# Substitutions in a nanobody against a histidine phosphatase family protein

The target is a histidine phosphatase family protein from Alphaproteobacteria: MALTLLRHTTPDVAPGICYGRTDLDVVDTFAEEAARVVVSLPRIDRIFSSPLMRCASLADFVGEQTGLSPIRDDRLIEMDFGRWEMQAWGDLPRHELDAWANDFLDARPHGGESVAELTARTRAAIS

The starting nanobody, numbered sequentially rather than by an antibody scheme: QVQLQESGGGLVQAGGSLRLSCTASGRGQGLPGMGWFRQAPGKDREFVAAISWSDGSTDNAGSVKGRFTISRDNAKNTVYLQMNSLKPEDTAVYYCAAAFSIEGYSENGYAYWGQGTQVTVSS

Backbone model:
Amino acid sequence: MALTLLRHTTPDVAPGICYGRTDLDVVDTFAEEAARVVVSLPRIDRIFSSPLMRCASLADFVGEQTGLSPIRDDRLIEMDFGRWEMQAWGDLPRHELDAWANDFLDARPHGGESVAELTARTRAAIS
Amino acid sequence: QVQLQESGGGLVQAGGSLRLSCTASGRGQGLPGMGWFRQAPGKDREFVAAISWSDGSTDNAGSVKGRFTISRDNAKNTVYLQMNSLKPEDTAVYYCAAAFSIEGYSENGYAYWGQGTQVTVSS
């Protein structure tokens, strides 16, 4: 049994913007990007996906090409970055960034999810 | 607090080489990505090269492809920019930057910046 992890294609947001839980759509080049992903994909039997549009769109594309029906799982949603969402990483408050860097696993200066919380729900989804 | 310090800039003749260094200090863990940007007088800051600490993958701006190489030494928390076949157009202040995001070609994605080091390429 093997696990293949895929990152979503380009989201419709300016470069350098922090996002996680925000439900962003994909850009006009989605079909080209998704086709390149499928070409490199090993043989698969099942597809699981975050329900966010950028992830679900890729999963649905792969499902059409492989004859598989993707299963949505909320535990695969990207990290909730709270107040940081939709701001440039370079514009975030310095003291909050430093707090996060000093305690990567447990800190939540943005008010969203810690890395520990994300890890726990993702691990549960994979097992 | 993460702090970045560049070194290695200077004056060099066209066709020459320089190696820039950027040492990160503060919290012991490196950030997911490190990159180099440059700003020529009167121009916007532009991306030069980036490297991921996790897998060592690199990306270079088209204007420096084949001439500049980014590399890292994780034990020293240092990234390097080897600049070969330098041209007068490469004259700029070079900035080291650190990112939390692995999508790191945009300056907006970089949270920490060094003070910059001047590179001047004479004809």

The structures and effects on binding below are a model's predictions, presumably reasonable, but not measurements.

## Round 1: I102D/G109A

With I102D/G109A, the nanobody is predicted to bind about as well as before. Both positions lie in CDR3. Neither isoleucine nor aspartate at 102 makes a lasting contact, and A109 only grazes target G16 and W89, as glycine does. The starting design remains the current lead.

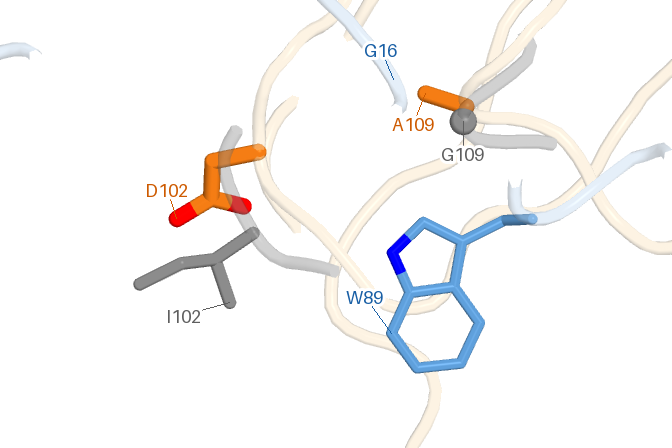
G109A and I102D with target G16 and W89; old side chains are gray, new ones orange and target residues blue. The close-ups each come from a single predicted structure, whose polar contacts are dashed; the text counts only contacts that most of the models share.

## Round 2: R27Y/S106G

Once R27Y/S106G is introduced, the nanobody becomes a weaker binder in the model. In CDR1, Y27 rests against target A101, whereas arginine has no stable partner. In CDR3, removing the S106 side chain nearly abolishes its contact with target P15. That loss, or glycine's added flexibility, may outweigh the tyrosine contact.

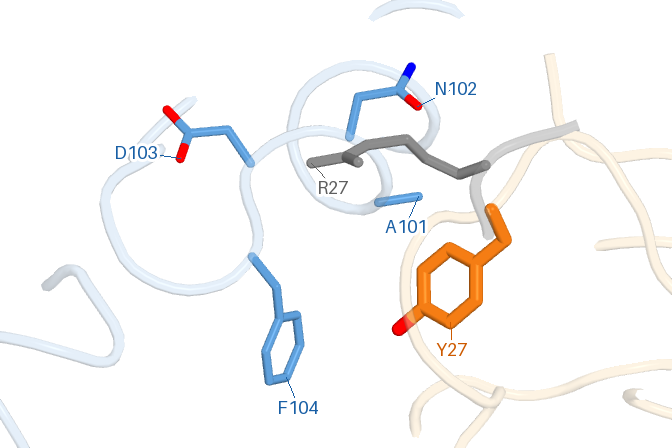
R27Y with target A101, N102, D103 and F104.

## Round 3: Y110F/Y112K

The Y110F/Y112K variant shows essentially unchanged predicted binding, though the pose shifts. In CDR3, the F110 backbone hydrogen-bonds to target R94, while position 112 leaves target R94 and D98 for A101 and N102. Binder L31 and P32 gain packing against target F104, but binder E103, S106 and N108 lose contacts. The trade seems to even out, and the current lead stays.

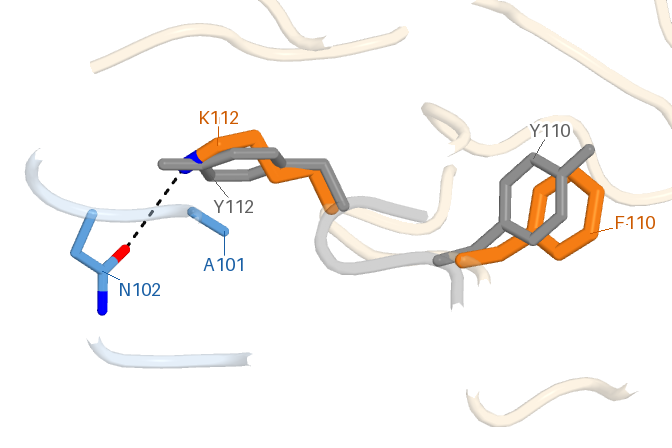
Y112K and Y110F with target A101 and N102, the old binder overlaid on the new pose.

## Round 4: S101R/N108E

The prediction for S101R/N108E is unfavorable. In CDR3, S101 only brushes target W89, whereas arginine reaches target Y19 and forms a salt bridge with E78. Binder E108 keeps asparagine's packing against target A88 and its backbone hydrogen bonds with W89 and G90. These contacts don't explain the decline, though partly burying new charges could be costly.

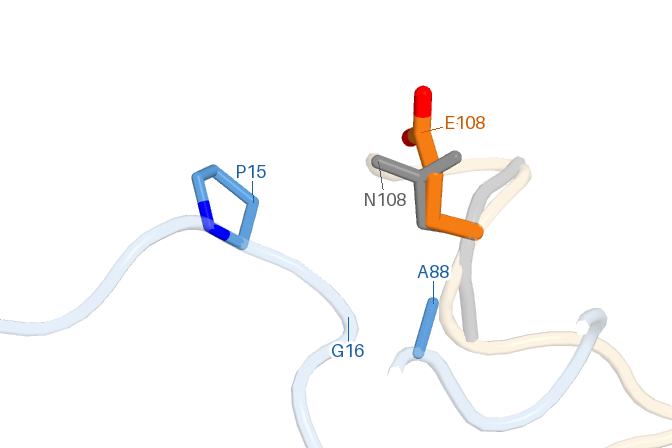
N108E with target P15, G16 and A88.

## Round 5: F100V/Y112L

For binding to the target, F100V/Y112L is predicted to be severely detrimental. In the current lead's CDR3, F100 sits against target W89, L97 and W100, while Y112 lies against target R94 and hydrogen-bonds to D98. The variant cannot be placed reliably. Valine is plausibly too short for that hydrophobic patch, but the leucine may share the blame.

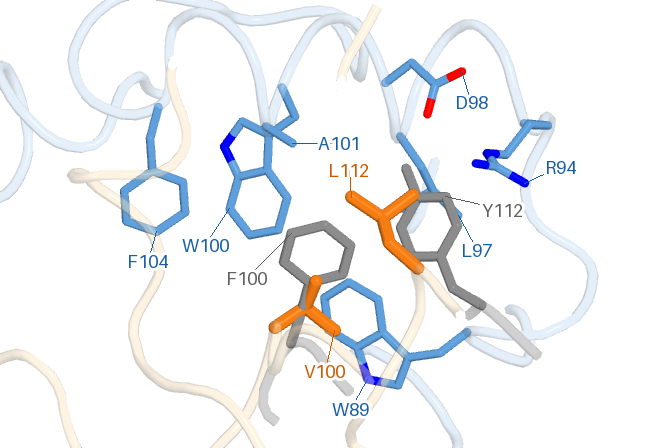
Y112L and F100V with target W89, R94, L97, D98, W100, A101 and F104.

## Round 6: S106R/G109S

With S106R/G109S in place, the target is expected to be engaged far worse than by the current lead. Beforehand, these CDR3 residues sit beside target P15 and near G16 and W89, respectively; afterwards, no dependable binding mode emerges. Arginine may be too bulky next to the proline, or a hydroxyl may be unwelcome near the tryptophan.

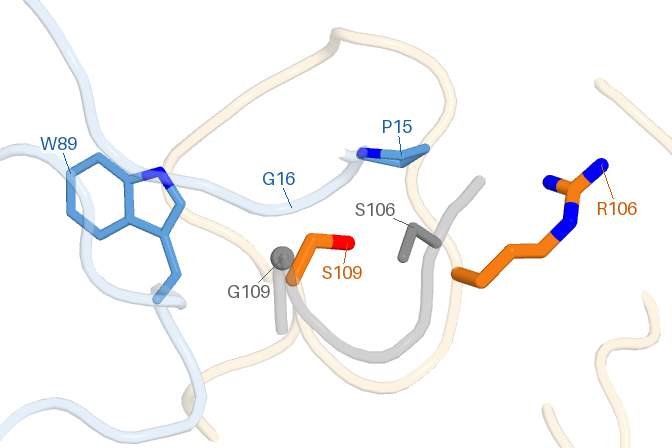
G109S and S106R with target P15, G16 and W89.

## Round 7: E103D/G109I

As for E103D/G109I, the nanobody ends up binding worse in the model. In CDR3, E103 forms a salt bridge with target R7 and a hydrogen bond to Y19, and the shorter aspartate hardly reaches either. Binder I109 does pack against target G16 and W89, but neighboring binder N108 loses its backbone hydrogen bond with W89. Either the shortened acid or crowding by isoleucine could be responsible.

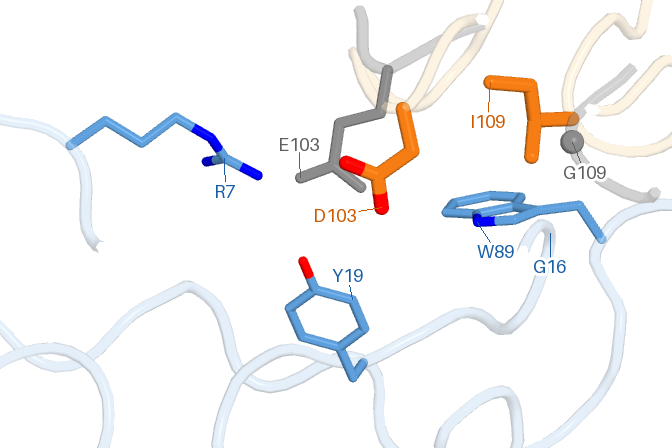
E103D and G109I with target R7, G16, Y19 and W89.

## Round 8: P32I/G109A

Once P32I/G109A is introduced, the nanobody becomes a tighter predicted binder, and this variant is now the current lead. Position 32 in CDR1 has no lasting target contact before or after, and position 109 still only grazes target G16 and W89.

The gains lie elsewhere: binder Q29 now pairs backbone to backbone with target A101, packs against F104 and hydrogen-bonds to its backbone, although binder E103 loses its bond to target Y19. Replacing the rigid proline may let CDR1 settle onto the target. That fits the lack of gain with G109A in round 1, but neither substitution is tested alone.

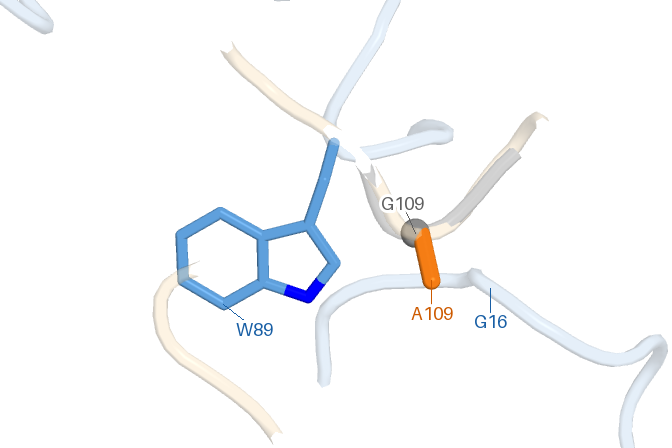
G109A with target G16 and W89.

## Round 9: Q29D/I102D

The Q29D/I102D variant shows much poorer predicted binding, with no trustworthy placement on the target. Binder I102 has no stable contact to lose, and I102D is tolerated in round 1, so suspicion falls on position 29. Aspartate is shorter than glutamine and lacks its amide donor, which probably undermines CDR1's hold on target A101 and F104.

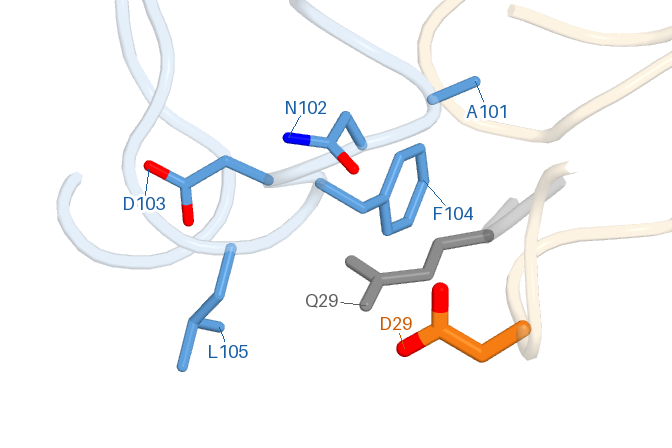
Q29D with target residues A101 through L105, the variant overlaid on the earlier design's pose.

## Round 10: I102D/E103D

The computed verdict on I102D/E103D is no appreciable effect. Binder position 102 stays without a regular partner. E103 has none in the current lead either, while D103 forms a salt bridge with target R7. The cost of stripping water from the charges may offset their attraction, and the pair is not carried forward.

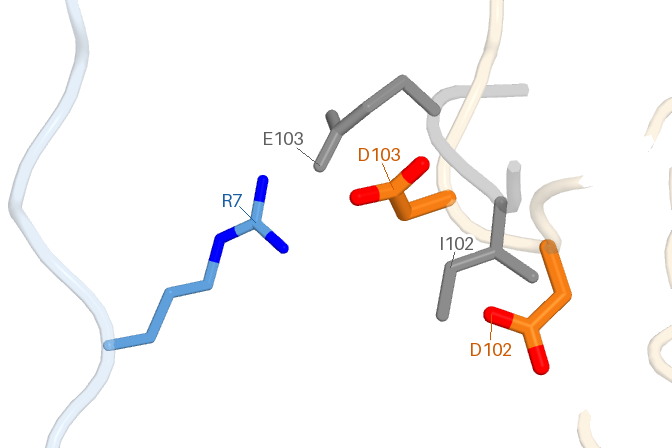
E103D and I102D with target R7.

## Round 11: R27P/Y105I

For modelled binding, R27P/Y105I is strongly detrimental. In the current lead, R27 in CDR1 packs against target N102 and hydrogen-bonds to its side chain and backbone; proline, having no donor, keeps only the packing. In CDR3, isoleucine gives up Y105's contact with target P15, and binder Y112 also comes away from target L97. Lost hydrogen bonds, a constrained CDR1 and lost packing could all contribute.

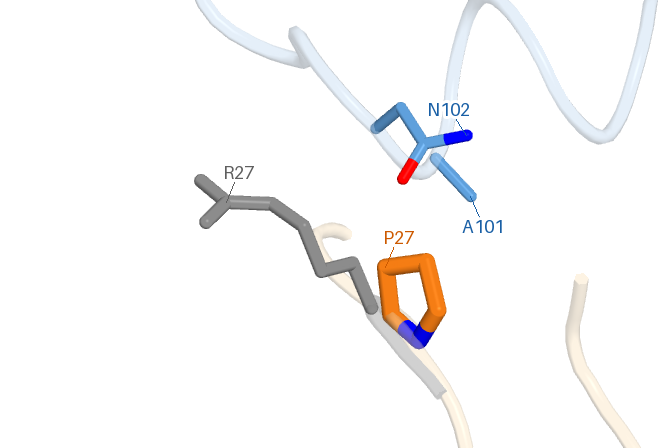
R27P with target A101 and N102.

## Round 12: G33L/I102D

With G33L/I102D in place, the target is predicted to be engaged better than by the current lead, so both substitutions are kept. Unlike isoleucine, binder D102 forms a salt bridge with target R7, and adjacent binder S101 now packs against target W89. Position 33 in CDR1 makes no lasting target contact as glycine or leucine. Since D102 forms no such bridge in rounds 1 and 10, the leucine may help indirectly by positioning CDR3.

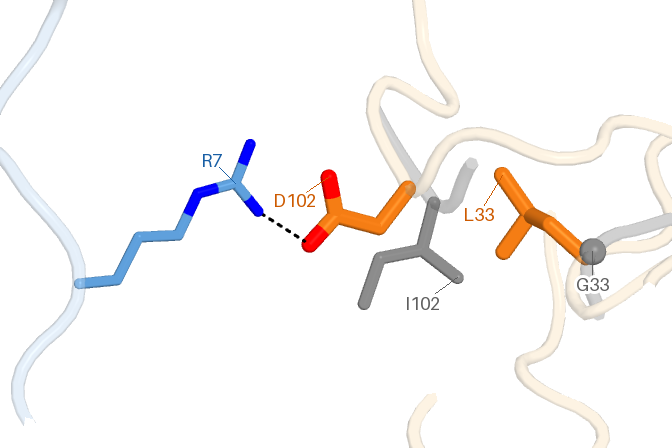
I102D and G33L with target R7.

## Round 13: D102S/Y110A

As for D102S/Y110A, the nanobody ends up with far worse predicted binding and no reliable pose. Serine removes the charge that pairs with target R7. Binder Y110 only skims target W89 and G90, but its ring may support the shape of CDR3, which would fit the tolerance of phenylalanine in round 3. The two effects cannot be separated here.

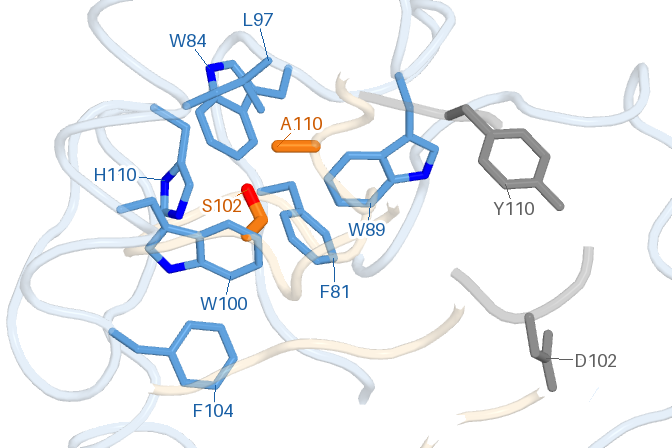
D102S and Y110A with target residues including W89, L97, W100 and F104, the variant overlaid on the earlier design's pose.

## Round 14: Q29L/E103D

Once Q29L/E103D is introduced, the nanobody is expected to be a weaker binder. Binder L29 loses glutamine's hydrogen bonds to target A101 and F104 and only brushes the latter. Binder D103 keeps the bond that E103 now makes to the target G16 backbone, but not its packing against P15. Binder R27 and Y105 lose packing too. Together with round 9, this suggests that position 29 needs glutamine's reach and amide.

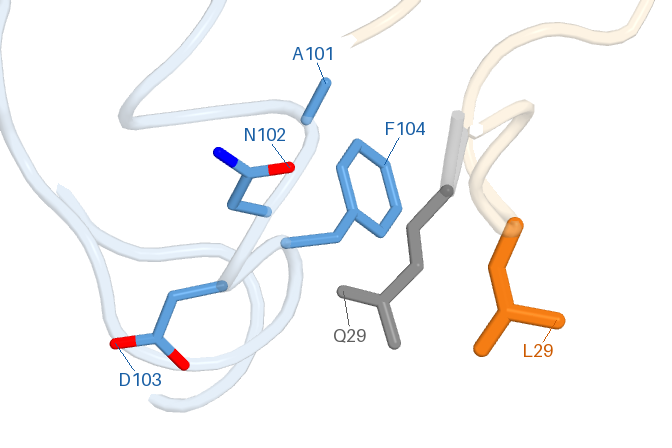
Q29L with target A101, N102, D103 and F104.

## Round 15: Y105F/Y112F

The Y105F/Y112F variant shows better predicted binding and becomes the current lead. Each CDR3 substitution removes a hydroxyl. Binder F105 no longer rests on target P15, while F112 keeps the packing against target R94 and L97 but drops tyrosine's hydrogen bonds to L97 and D98. These losses don't explain an improvement; perhaps the hydrogen bonds never repay the cost of desolvating the hydroxyl.

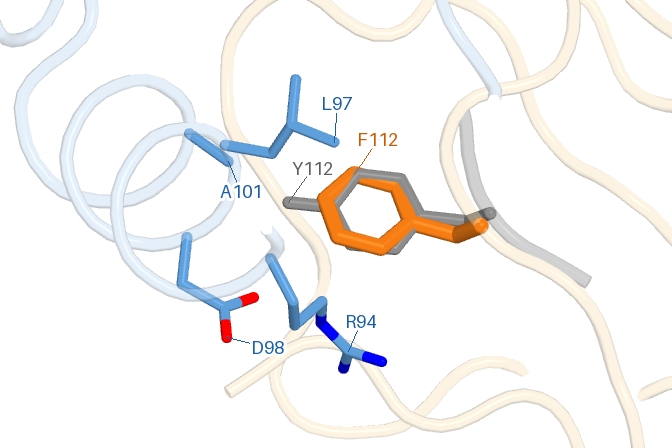
Y112F with target R94, L97, D98 and A101.

## The final design: P32I/G33L/I102D/Y105F/G109A/Y112F

The best design combines rounds 8, 12 and 15. Its interface is confidently modelled, and it is predicted to bind far better than the starting nanobody.

Its sequence is: QVQLQESGGGLVQAGGSLRLSCTASGRGQGLILMGWFRQAPGKDREFVAAISWSDGSTDNAGSVKGRFTISRDNAKNTVYLQMNSLKPEDTAVYYCAAAFSDEGFSENAYAFWGQGTQVTVSS

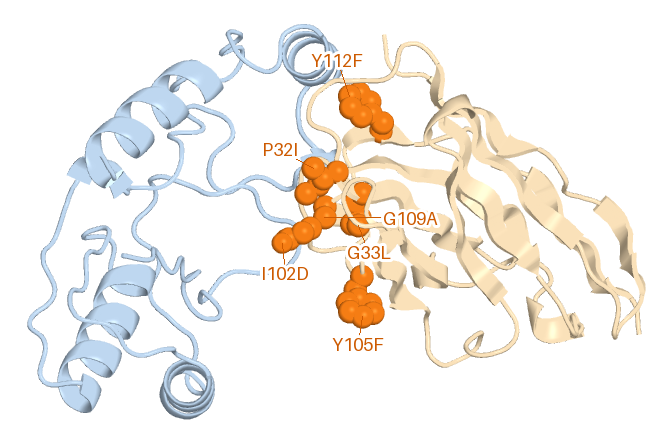
The final complex, with the target pale blue, the binder pale orange and side chains that differ from the start as orange spheres.

## What this target wants from a binder

The predictions favor aromatic side chains against the target's hydrophobic, largely helical surface. Binder F100 covers target W89, W100, A101 and F104, while binder F112 lies against target R94 and L97 without needing a hydroxyl.

Hydrogen bonds to the target backbone accompany that packing. Binder Q29 holds target A101 and F104, N108 pairs with target W89 and G90, and E103 reaches target G16. Small residues appear to suit the neighborhood of target P15 and G16, with serine at binder 106 and alanine or glycine at 109.

Aliphatic residues at binder 32 and 33 accompany predicted gains, perhaps by shaping the loops. An acid at 102 or 103 can reach target R7, but that salt bridge depends on context and is not among the final design's steady contacts.

The predictions argue against replacing binder Q29, shrinking the aromatics at 100, 110 and 112, putting proline at 27, adding charges at 101 and 108, or adding bulk at 106 and 109. Each warning comes from paired substitutions, so the blame on any single position remains an inference.